The starting design was a 63-residue minibinder that laid two helices against a largely helical face of its target, a polymerase beta nucleotidyltransferase domain-containing protein from unclassified Betaproteobacteria. All structures and binding effects described here were computed, and none was measured by experiment.

Target sequence: MEIETSIAALRHALLADERVSAAILFGSAARGQARPSSDLDVGVVARSEADAAELEAGDIELIGRLSTAAGRDVQLVVLDRVEPMLGRQAFLAGRTLFDRDPKKTACVLERILIEYFDGEYHRRMRAEALDRRREVRRG

Starting design: RRRRRREEEDEDEEEAEEEAKAYTELVFARVELRLEAHGDRDLVSILKSDREPYFAGFRSPFN

Structure prediction before any mutation:
């Protein structure tokens, strides 16, 4: 199955799920660098926190249905609950398949960016402190 | 055929895109203020470079 046909099938399957307010394709397929055997990486924004939890809890079954619909392996990320480094990658390098609630999507993006940059700041502070401890003074 | 329906669909799509852009602008503005309050000039620079690809999709149709 051609990659764009697979992406369209993935989009339609996600549109049928009312718990999903937005879907973002990312990874090699979004960059136009997919190979015939490449997985489809998709991030979803849930309609609500309860729906995000439900999507995450049922992710194995959902991935199976999406993979069958797309005719290739699908990897799913619930952006409402994702680790911020991956979430930032998905938003910045992603291709939006649909977005029913731009306000909700923006809220999720804001959480991801705040968590990412707060984490980056703390990682830099720890690295600087560690480097100071490793500095050898001749005495 | 109702041409009014096509004009309404075009207007609705443009309005939705502008709304999404407005929400996203506020996100980047609030995050930037947070980083500036912490004095993270390098991280502010990274945030500004993150912003550019996001807004590339909101091209003006006017030349």

The binder's first helix ran from target Pro102 past Leu109, Glu110 and Leu113 to Phe117. Its second helix returned across Tyr121 and Phe117 toward Arg88, Phe91 and Leu92. This design was the initial baseline, and each variant was made from, and compared with, the best design up to that point. All changes were in the binder.

The first variant combined p.Ala20Glu and p.Val27Gly in the first helix, where Ala20 had rested on target Pro102 and Val27 on Ala106, Leu109 and Glu110. Predicted affinity decreased sharply, and no reliable binding pose emerged. Glycine removes a packing side chain and tends to destabilise helices, while glutamate brings charge to a nonpolar contact; either could have been responsible.

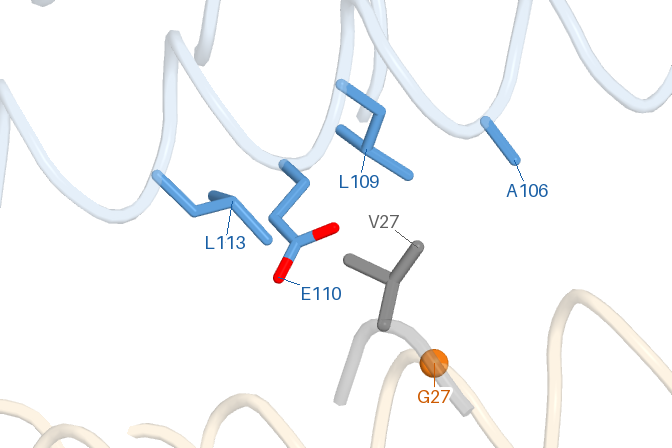
The p.Val27Gly change, overlaid on the baseline pose, with the old side chain in gray, the new residue in orange and target Ala106, Leu109, Glu110 and Leu113 in blue. Here and below, any dashes link polar atoms that lie close in one sampled model; the description keeps to bonds found in a majority of the models.

Next, p.Tyr23Gln replaced a ring lying against target Pro102 and Lys103, and p.Ile46Glu altered a second-helix contact with Phe117. The variant was superior by the score and became the baseline. Gln23 retained Lys103, while Glu46 stayed on Phe117 and added a salt bridge to Arg88 and a hydrogen bond to Tyr116. These polar contacts may have helped, although neither change was tested alone.

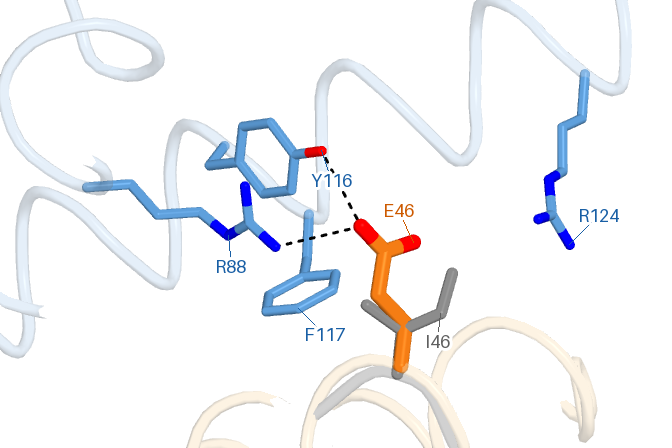
The p.Ile46Glu change beside target Arg88, Tyr116, Phe117 and Arg124.

The third variant carried p.Phe28Leu, p.Arg34Gln, p.Glu46Phe and p.Arg59Tyr. Phe28 had covered target Leu113, Arg34 had engaged Ile114 and Asp118, and Glu46 had held its new polar contacts; Arg59 had no regular partner. The predicted effect was strongly negative, leaving the binder's placement uncertain. Giving up charge pairs on both helices while shrinking a hydrophobic contact was plausibly too costly.

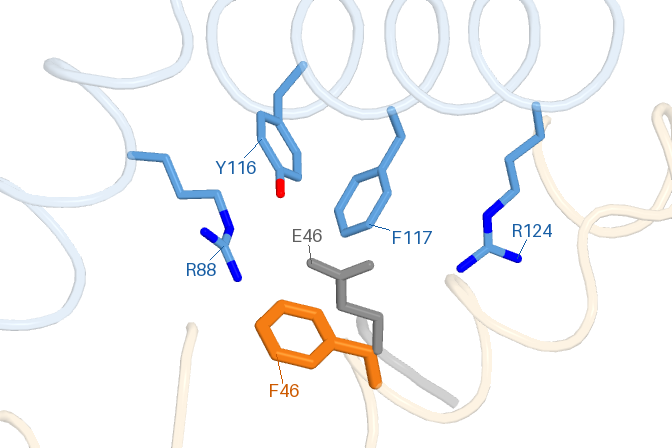
The p.Glu46Phe change, overlaid on the baseline pose, near target Arg88, Tyr116, Phe117 and Arg124.

Another variant joined p.Val27Ile, at the contact with target Ala106, Leu109 and Glu110, to p.Leu35Tyr and p.Leu47Tyr, both on Phe117, and to p.Arg59Lys, off the interface. It was predicted to weaken binding greatly, and the complex could not be modelled with confidence. Three packing residues had grown at once, suggesting crowding.

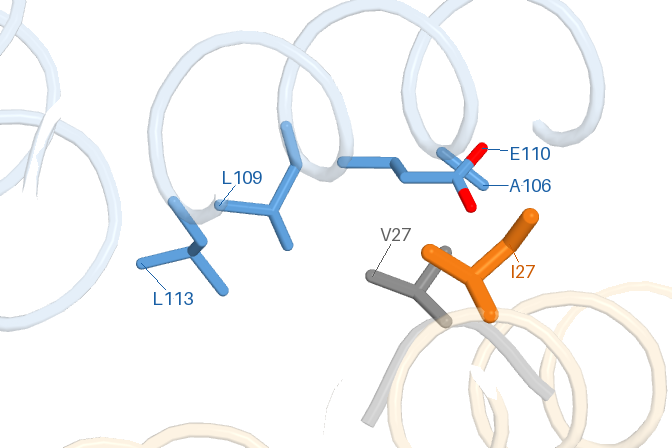
The p.Val27Ile change among target Ala106, Leu109, Glu110 and Leu113.

The second helix then received p.Asp42Pro, p.Leu47Ser, p.Asp50Leu and p.Arg59His. Asp42 had paired with target Arg124, Leu47 had met Phe117, and Asp50 had paired with Arg88 while touching Leu92. This variant was far inferior by the score, with no dependable pose. It removed acidic partners of the target's arginines, made a greasy contact polar and introduced a proline that may have distorted the helix.

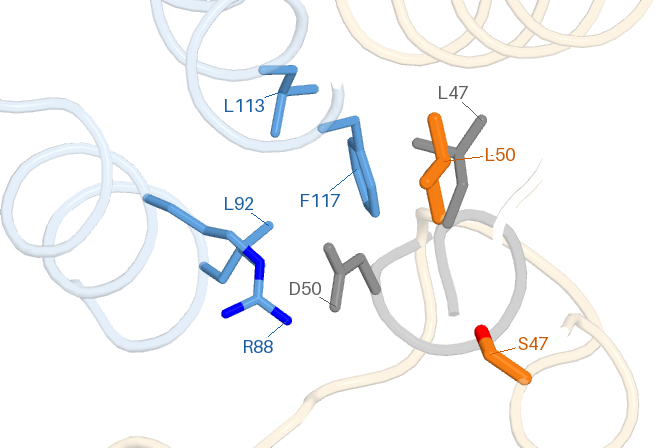
The p.Asp50Leu and p.Leu47Ser changes, overlaid on the baseline pose, with target Arg88, Leu92, Leu113 and Phe117.

In the sixth variant, p.Asp42Glu lengthened the partner of target Arg124 and p.Leu47Ala shortened a contact with Phe117, while p.Glu25Asp and p.Arg59His lay outside the interface. Predicted affinity fell steeply. Yet Glu42 kept the salt bridge, Ala47 still touched Phe117, and binder Val31 also settled against that ring. The contacts did not explain the loss.

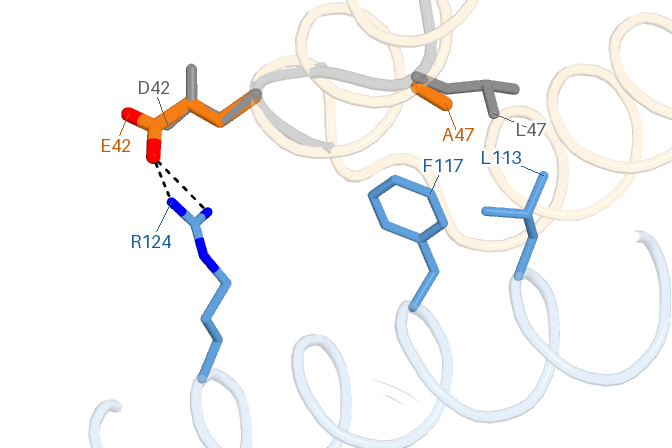
The p.Asp42Glu and p.Leu47Ala changes with target Leu113, Phe117 and Arg124.

The changes p.Arg30His, p.Asp40Glu, p.Asp50Leu and p.Tyr54Phe followed. Arg30, Asp40 and Asp50 had formed salt bridges with target Glu110, Arg124 and Arg88, respectively, and Tyr54 had lain on Phe91 and Leu92. The predicted effect was large and negative. Glu40 preserved its bridge and added Tyr121, Leu50 lay on Leu92 and Phe117, and Phe54 extended to Leu109. However, His30 offered Glu110 a hydrogen bond in place of a charge pair, and Leu50 could not pair with Arg88. The extra packing apparently did not compensate.

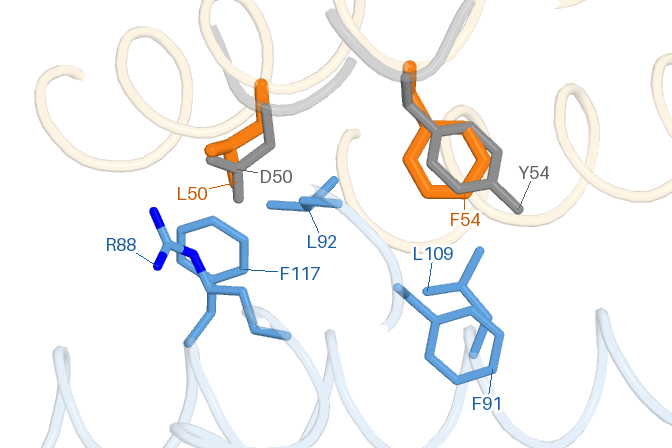
The p.Tyr54Phe and p.Asp50Leu changes with target Arg88, Phe91, Leu92, Leu109 and Phe117.

With p.Glu46His and p.Arg59Leu, the residue touching target Arg88, Tyr116 and Phe117 was exchanged along with one that had no steady contact. Binding was predicted to weaken severely, and no trustworthy pose was found. A ring may fit poorly at position 46, as with phenylalanine earlier. Alternatively, Arg59 may have mattered indirectly, since every variant replacing it had fared badly.

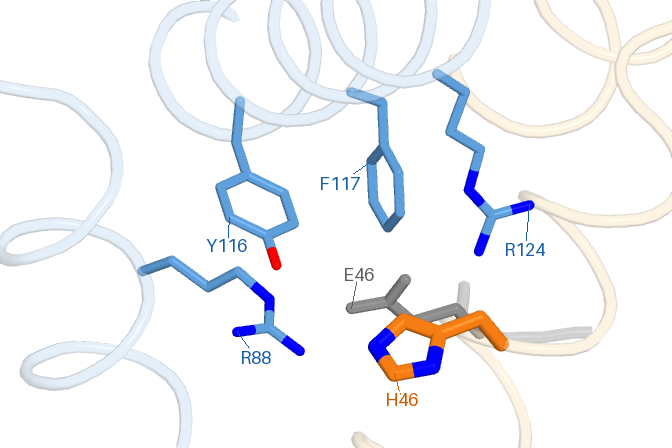
The p.Glu46His change, overlaid on the baseline pose, near target Arg88, Tyr116, Phe117 and Arg124.

The ninth variant comprised p.His38Arg, at a first-helix contact with target Tyr121, and p.Pro53Gln, p.Gly57Asn and p.Ser60Asp, at positions without lasting contacts. Predicted affinity increased, and all four changes entered the baseline. Arg38 kept Tyr121 and formed a salt bridge with Asp118, Gln53 met Leu92, and Asn57 hydrogen-bonded to the backbone of Leu92 and Gly94; Asp60 remained free. The gain could have come from this wider interface or from ridding the second helix of proline and glycine.

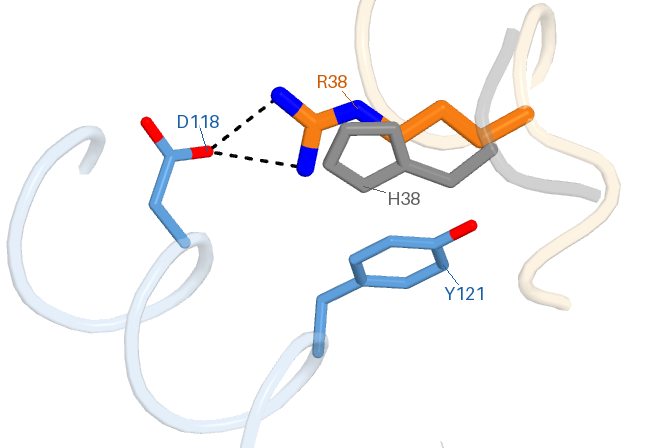
The p.His38Arg change beside target Asp118 and Tyr121.

The pair p.Val27Ile and p.Asp50Glu each added one carbon, the former against target Ala106, Leu109 and Glu110, the latter against Arg88 and Leu92. By the score the variant was greatly inferior, and its docking was unresolved. Because both changes preserved chemical character, at least one site probably had a strict size requirement.

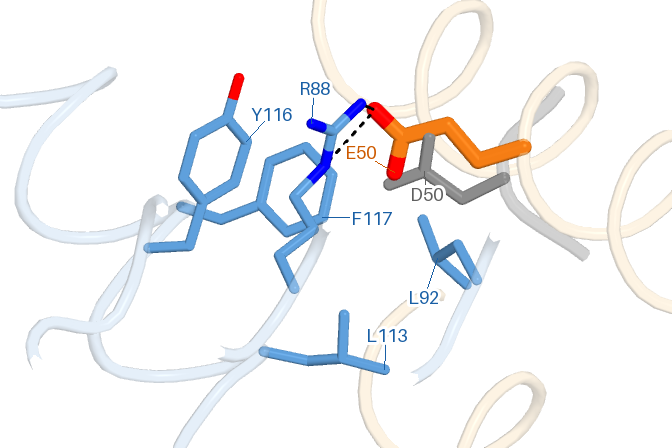
The p.Asp50Glu change with target Arg88, Leu92, Leu113, Tyr116 and Phe117.

Toward the C-terminus, p.Asn57Gln lengthened the amide bonded to the target backbone, and p.Phe62Tyr modified a loop residue that grazed Arg95 and its surroundings. The predicted effect was about neutral, so the baseline stood. Gln57 only brushed Phe91, Gly94 and Thr96, Tyr62 had no stable partner, and binder Glu46 lay near the like-charged Glu120. The backbone hydrogen bonds thus seemed dispensable.

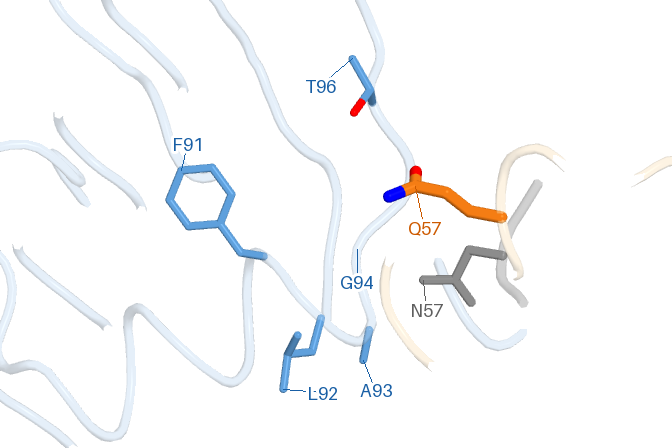
The p.Asn57Gln change near target Phe91, Leu92, Ala93, Gly94 and Thr96.

The twelfth variant contained p.Gln23Arg, p.Arg38His, p.Leu43Ala and p.Gln53Val. Gln23 had touched target Lys103, Arg38 had engaged Asp118 and Tyr121, Leu43 had spanned Phe117, Glu120 and Tyr121, and Gln53 had met Leu92. Predicted affinity was essentially unchanged, and the variant was not retained. Arg23 added Ala106 and Val53 kept Leu92, whereas His38 lost the salt bridge and Ala43 reached only Phe117. Either these positions were tolerant or gains offset losses.

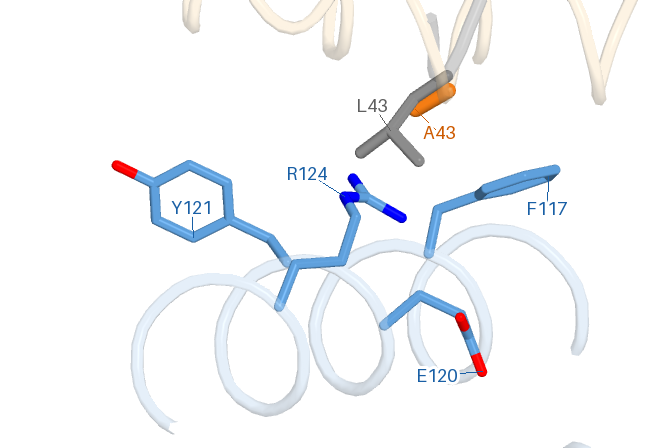
The p.Leu43Ala change with target Phe117, Glu120, Tyr121 and Arg124.

Charge was reversed by p.Arg38Glu and p.Glu46Lys, at the partners of target Asp118 and Arg88, alongside p.Leu47Phe on Phe117 and p.Gln53Met on Leu92. The combination was predicted to weaken binding. Phe47 and Met53 maintained their contacts, and Lys46 found a salt bridge with Glu120. However, Glu38 now faced Asp118 and Lys46 sat close to Arg88, making repulsion a likely cause.

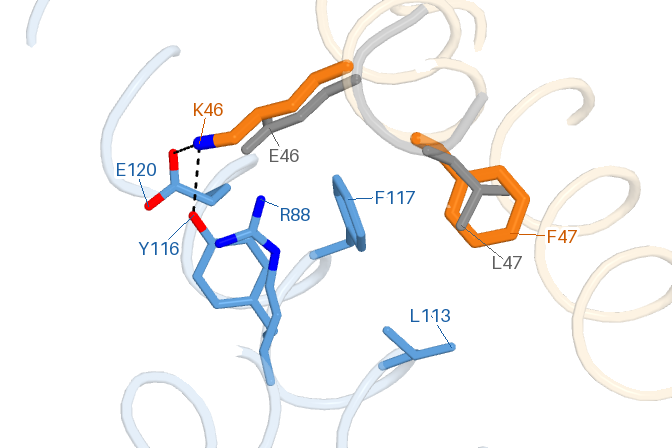
The p.Glu46Lys and p.Leu47Phe changes with target Arg88, Leu113, Tyr116, Phe117 and Glu120.

Next, p.Phe28Gln replaced the ring on target Leu113, and p.Asp50Glu again lengthened the partner of Arg88. A large decrease in predicted affinity followed, without a credible pose. Glutamine would cover a leucine poorly, but the recurrence of Glu50 in a failed complex also cast suspicion on the longer acid.

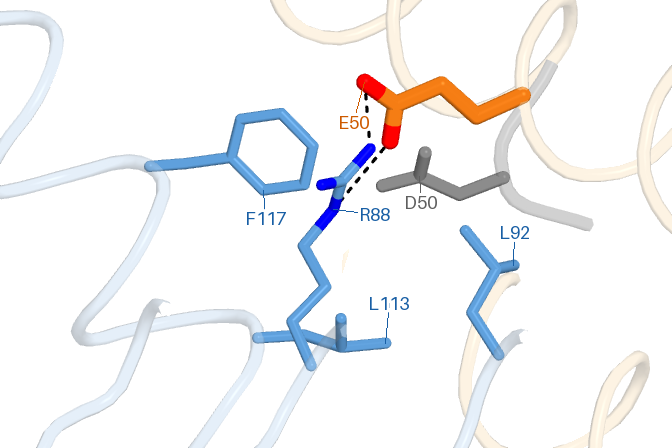
The p.Asp50Glu change beside target Arg88, Leu92, Leu113 and Phe117.

The fifteenth variant brought together p.Val31Lys, p.Arg34Met, p.Asp40Arg and p.Asp50Asn. Val31 had lightly touched target Glu110, Leu113, Ile114 and Phe117, Arg34 had lain on Ile114, and the aspartates had paired with Arg124 and Arg88. The predicted effect was heavily negative, and the binder had no well-defined position. Lysine in a mostly hydrophobic patch, arginine facing Arg124 and an uncharged partner for Arg88 were all plausible liabilities.

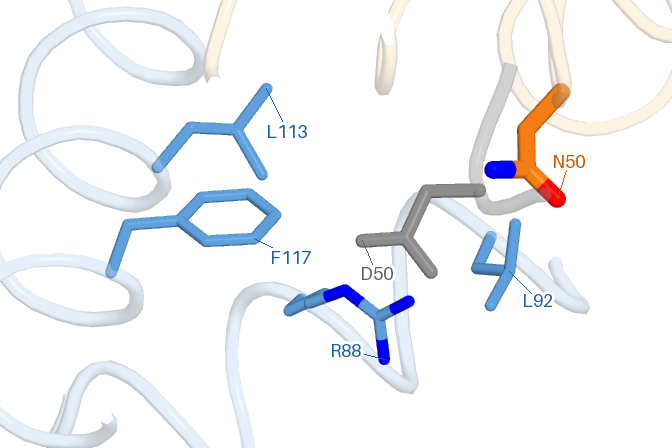
The p.Asp50Asn change beside target Arg88, Leu92, Leu113 and Phe117.

At the periphery, p.Gln23Leu altered the contact with target Lys103, p.Phe62Tyr revisited the loop near Arg95, and p.Glu18Arg and p.Ser49Arg replaced residues without partners. The variant was roughly level by the score, and the baseline remained. Leu23 added Pro102, the other new residues made no steady contact, and binder Asp40 lost its bridge to Arg124. These outlying interactions appeared to carry little net weight.

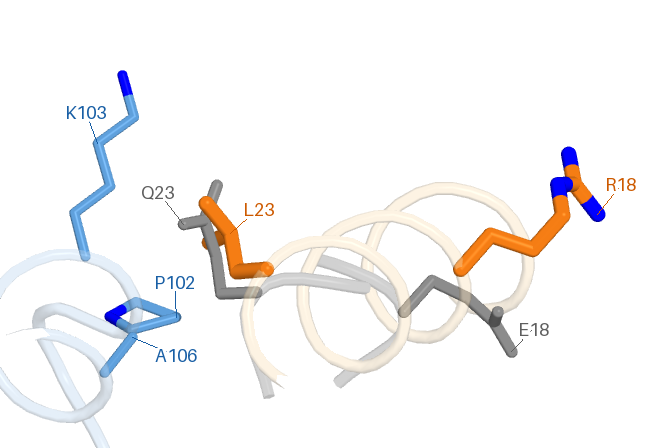
The p.Gln23Leu and p.Glu18Arg changes with target Pro102, Lys103 and Ala106.

The changes p.Glu19Leu, p.Glu46Ile, p.Leu47Ala and p.Asn57Phe were then combined. Glu19 had skimmed target Pro102 and Lys103, Glu46 had engaged Arg88, Tyr116 and Phe117, Leu47 had touched Phe117, and Asn57 had bonded to the backbone. Predicted affinity hardly moved, and none was adopted. Leu19 made no lasting contact, Ile46 and Ala47 both met Phe117, and Phe57 lay on Gly94 and Arg95. Binder Phe28 and Val31 gained packing on Leu109 and Phe117, respectively, perhaps balancing the lost polar contacts. Neither Glu46 nor Leu47 was evidently required in this setting.

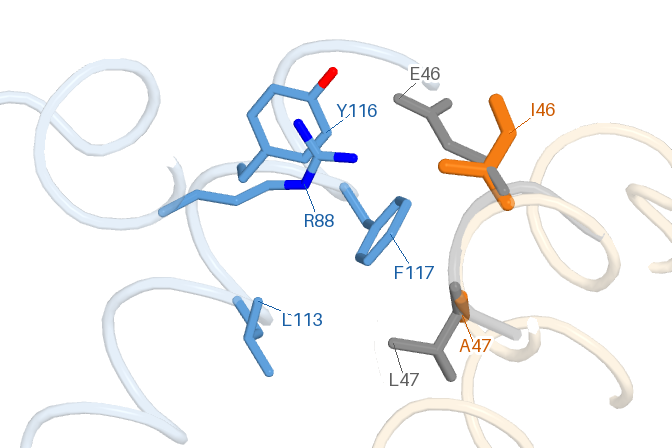
The p.Glu46Ile and p.Leu47Ala changes with target Arg88, Leu113, Tyr116 and Phe117.

In another variant, p.Glu46Ile was accompanied by p.Ala16Met, p.Asp40Ser and p.Tyr54Val. Besides the contacts of Glu46 with target Arg88, Tyr116 and Phe117, these affected the faint touch of Ala16 on Pro102, the bridge from Asp40 to Arg124 and the packing of Tyr54 on Phe91. The set was predicted to strengthen binding and became the baseline. Met16 rested on Pro102, Ile46 on Phe117 and Val54 on Leu92, while Ser40 just reached Tyr121. Binder Asn57 gained a hydrogen bond to the Phe91 backbone. A closer fit may have outweighed the lost salt bridges, although no single change could be credited.

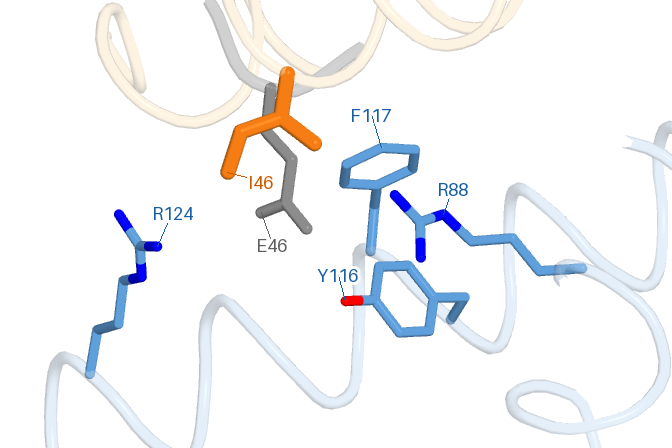
The p.Glu46Ile change near target Arg88, Tyr116, Phe117 and Arg124.

The first helix also received p.Ala20Val, p.Thr24Ser, p.Val31Leu and p.Arg34Lys. Ala20 had met target Pro102, Thr24 had grazed Leu109, Val31 had loosely faced the patch around Leu113, and Arg34 had engaged Ile114 and Asp118. The result was inferior by the score. Val20 kept Pro102 and Leu31 pressed on Leu113 and Ile114, but Ser24 lost contact, and Lys34 held Asp118 without Ile114. Added bulk or the loss of arginine's packing could have accounted for the decline.

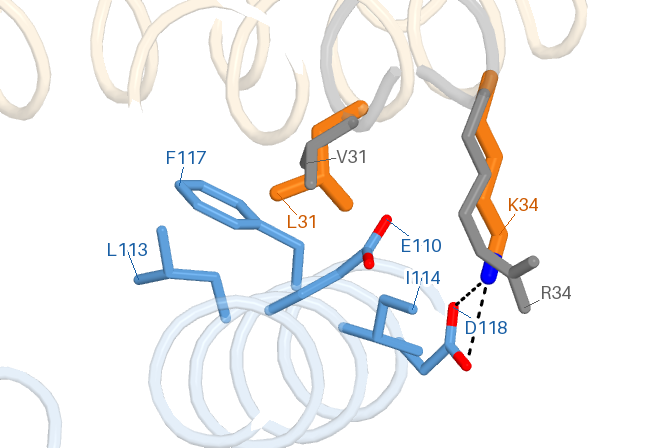
The p.Val31Leu and p.Arg34Lys changes with target Glu110, Leu113, Ile114, Phe117 and Asp118.

The best design overall was therefore the eighteenth variant, which was far superior to the start by the score and had a confidently modelled interface. It carried p.Ala16Met, p.Tyr23Gln, p.His38Arg, p.Asp40Ser, p.Pro53Gln, p.Tyr54Val, p.Gly57Asn and p.Ser60Asp, with position 46 restored to isoleucine.

Final design: RRRRRREEEDEDEEEMEEEAKAQTELVFARVELRLEARGSRDLVSILKSDREQVFANFRDPFN

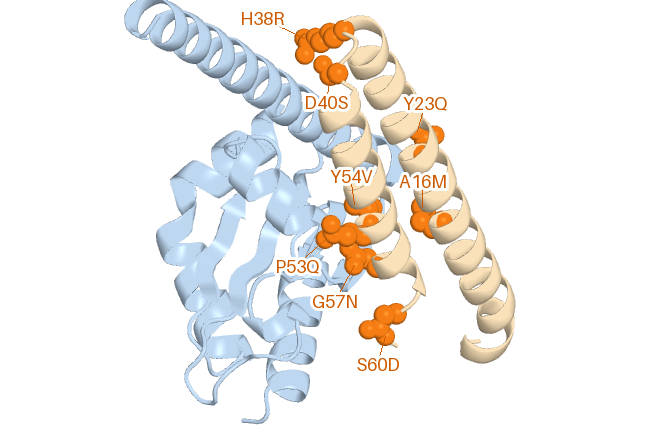
The final complex, with the target in pale blue, the binder in pale orange and side chains differing from the start as orange spheres.

Taken together, the predictions favored a hydrophobic centre bordered by matched charges, although changes always came in groups and individual preferences remained inferences. Binder Val27 and Phe28 covered the target from Ala106 to Leu113, while Leu35, Leu43, Ile46 and Leu47 surrounded Phe117. Around them, binder Arg30 paired with Glu110, Arg34 and Arg38 with Asp118, Asp42 with Arg124, and Asp50 with Arg88. The most consistent preferences were for valine at 27, phenylalanine at 28, arginine at 34 and the short acid at 50. The edges were more permissive, with the best design placing Met16 on Pro102, Gln53 and Val54 on Leu92, and Asn57 against the target backbone. The predictions argued against resizing residue 27, putting polar or charged groups in the hydrophobic patch, placing rings at 46 or 47, introducing proline or glycine into the helices, and facing Arg88 or Asp118 with like charges. They also favored leaving binder Arg59 in place, despite its lack of a steady target contact.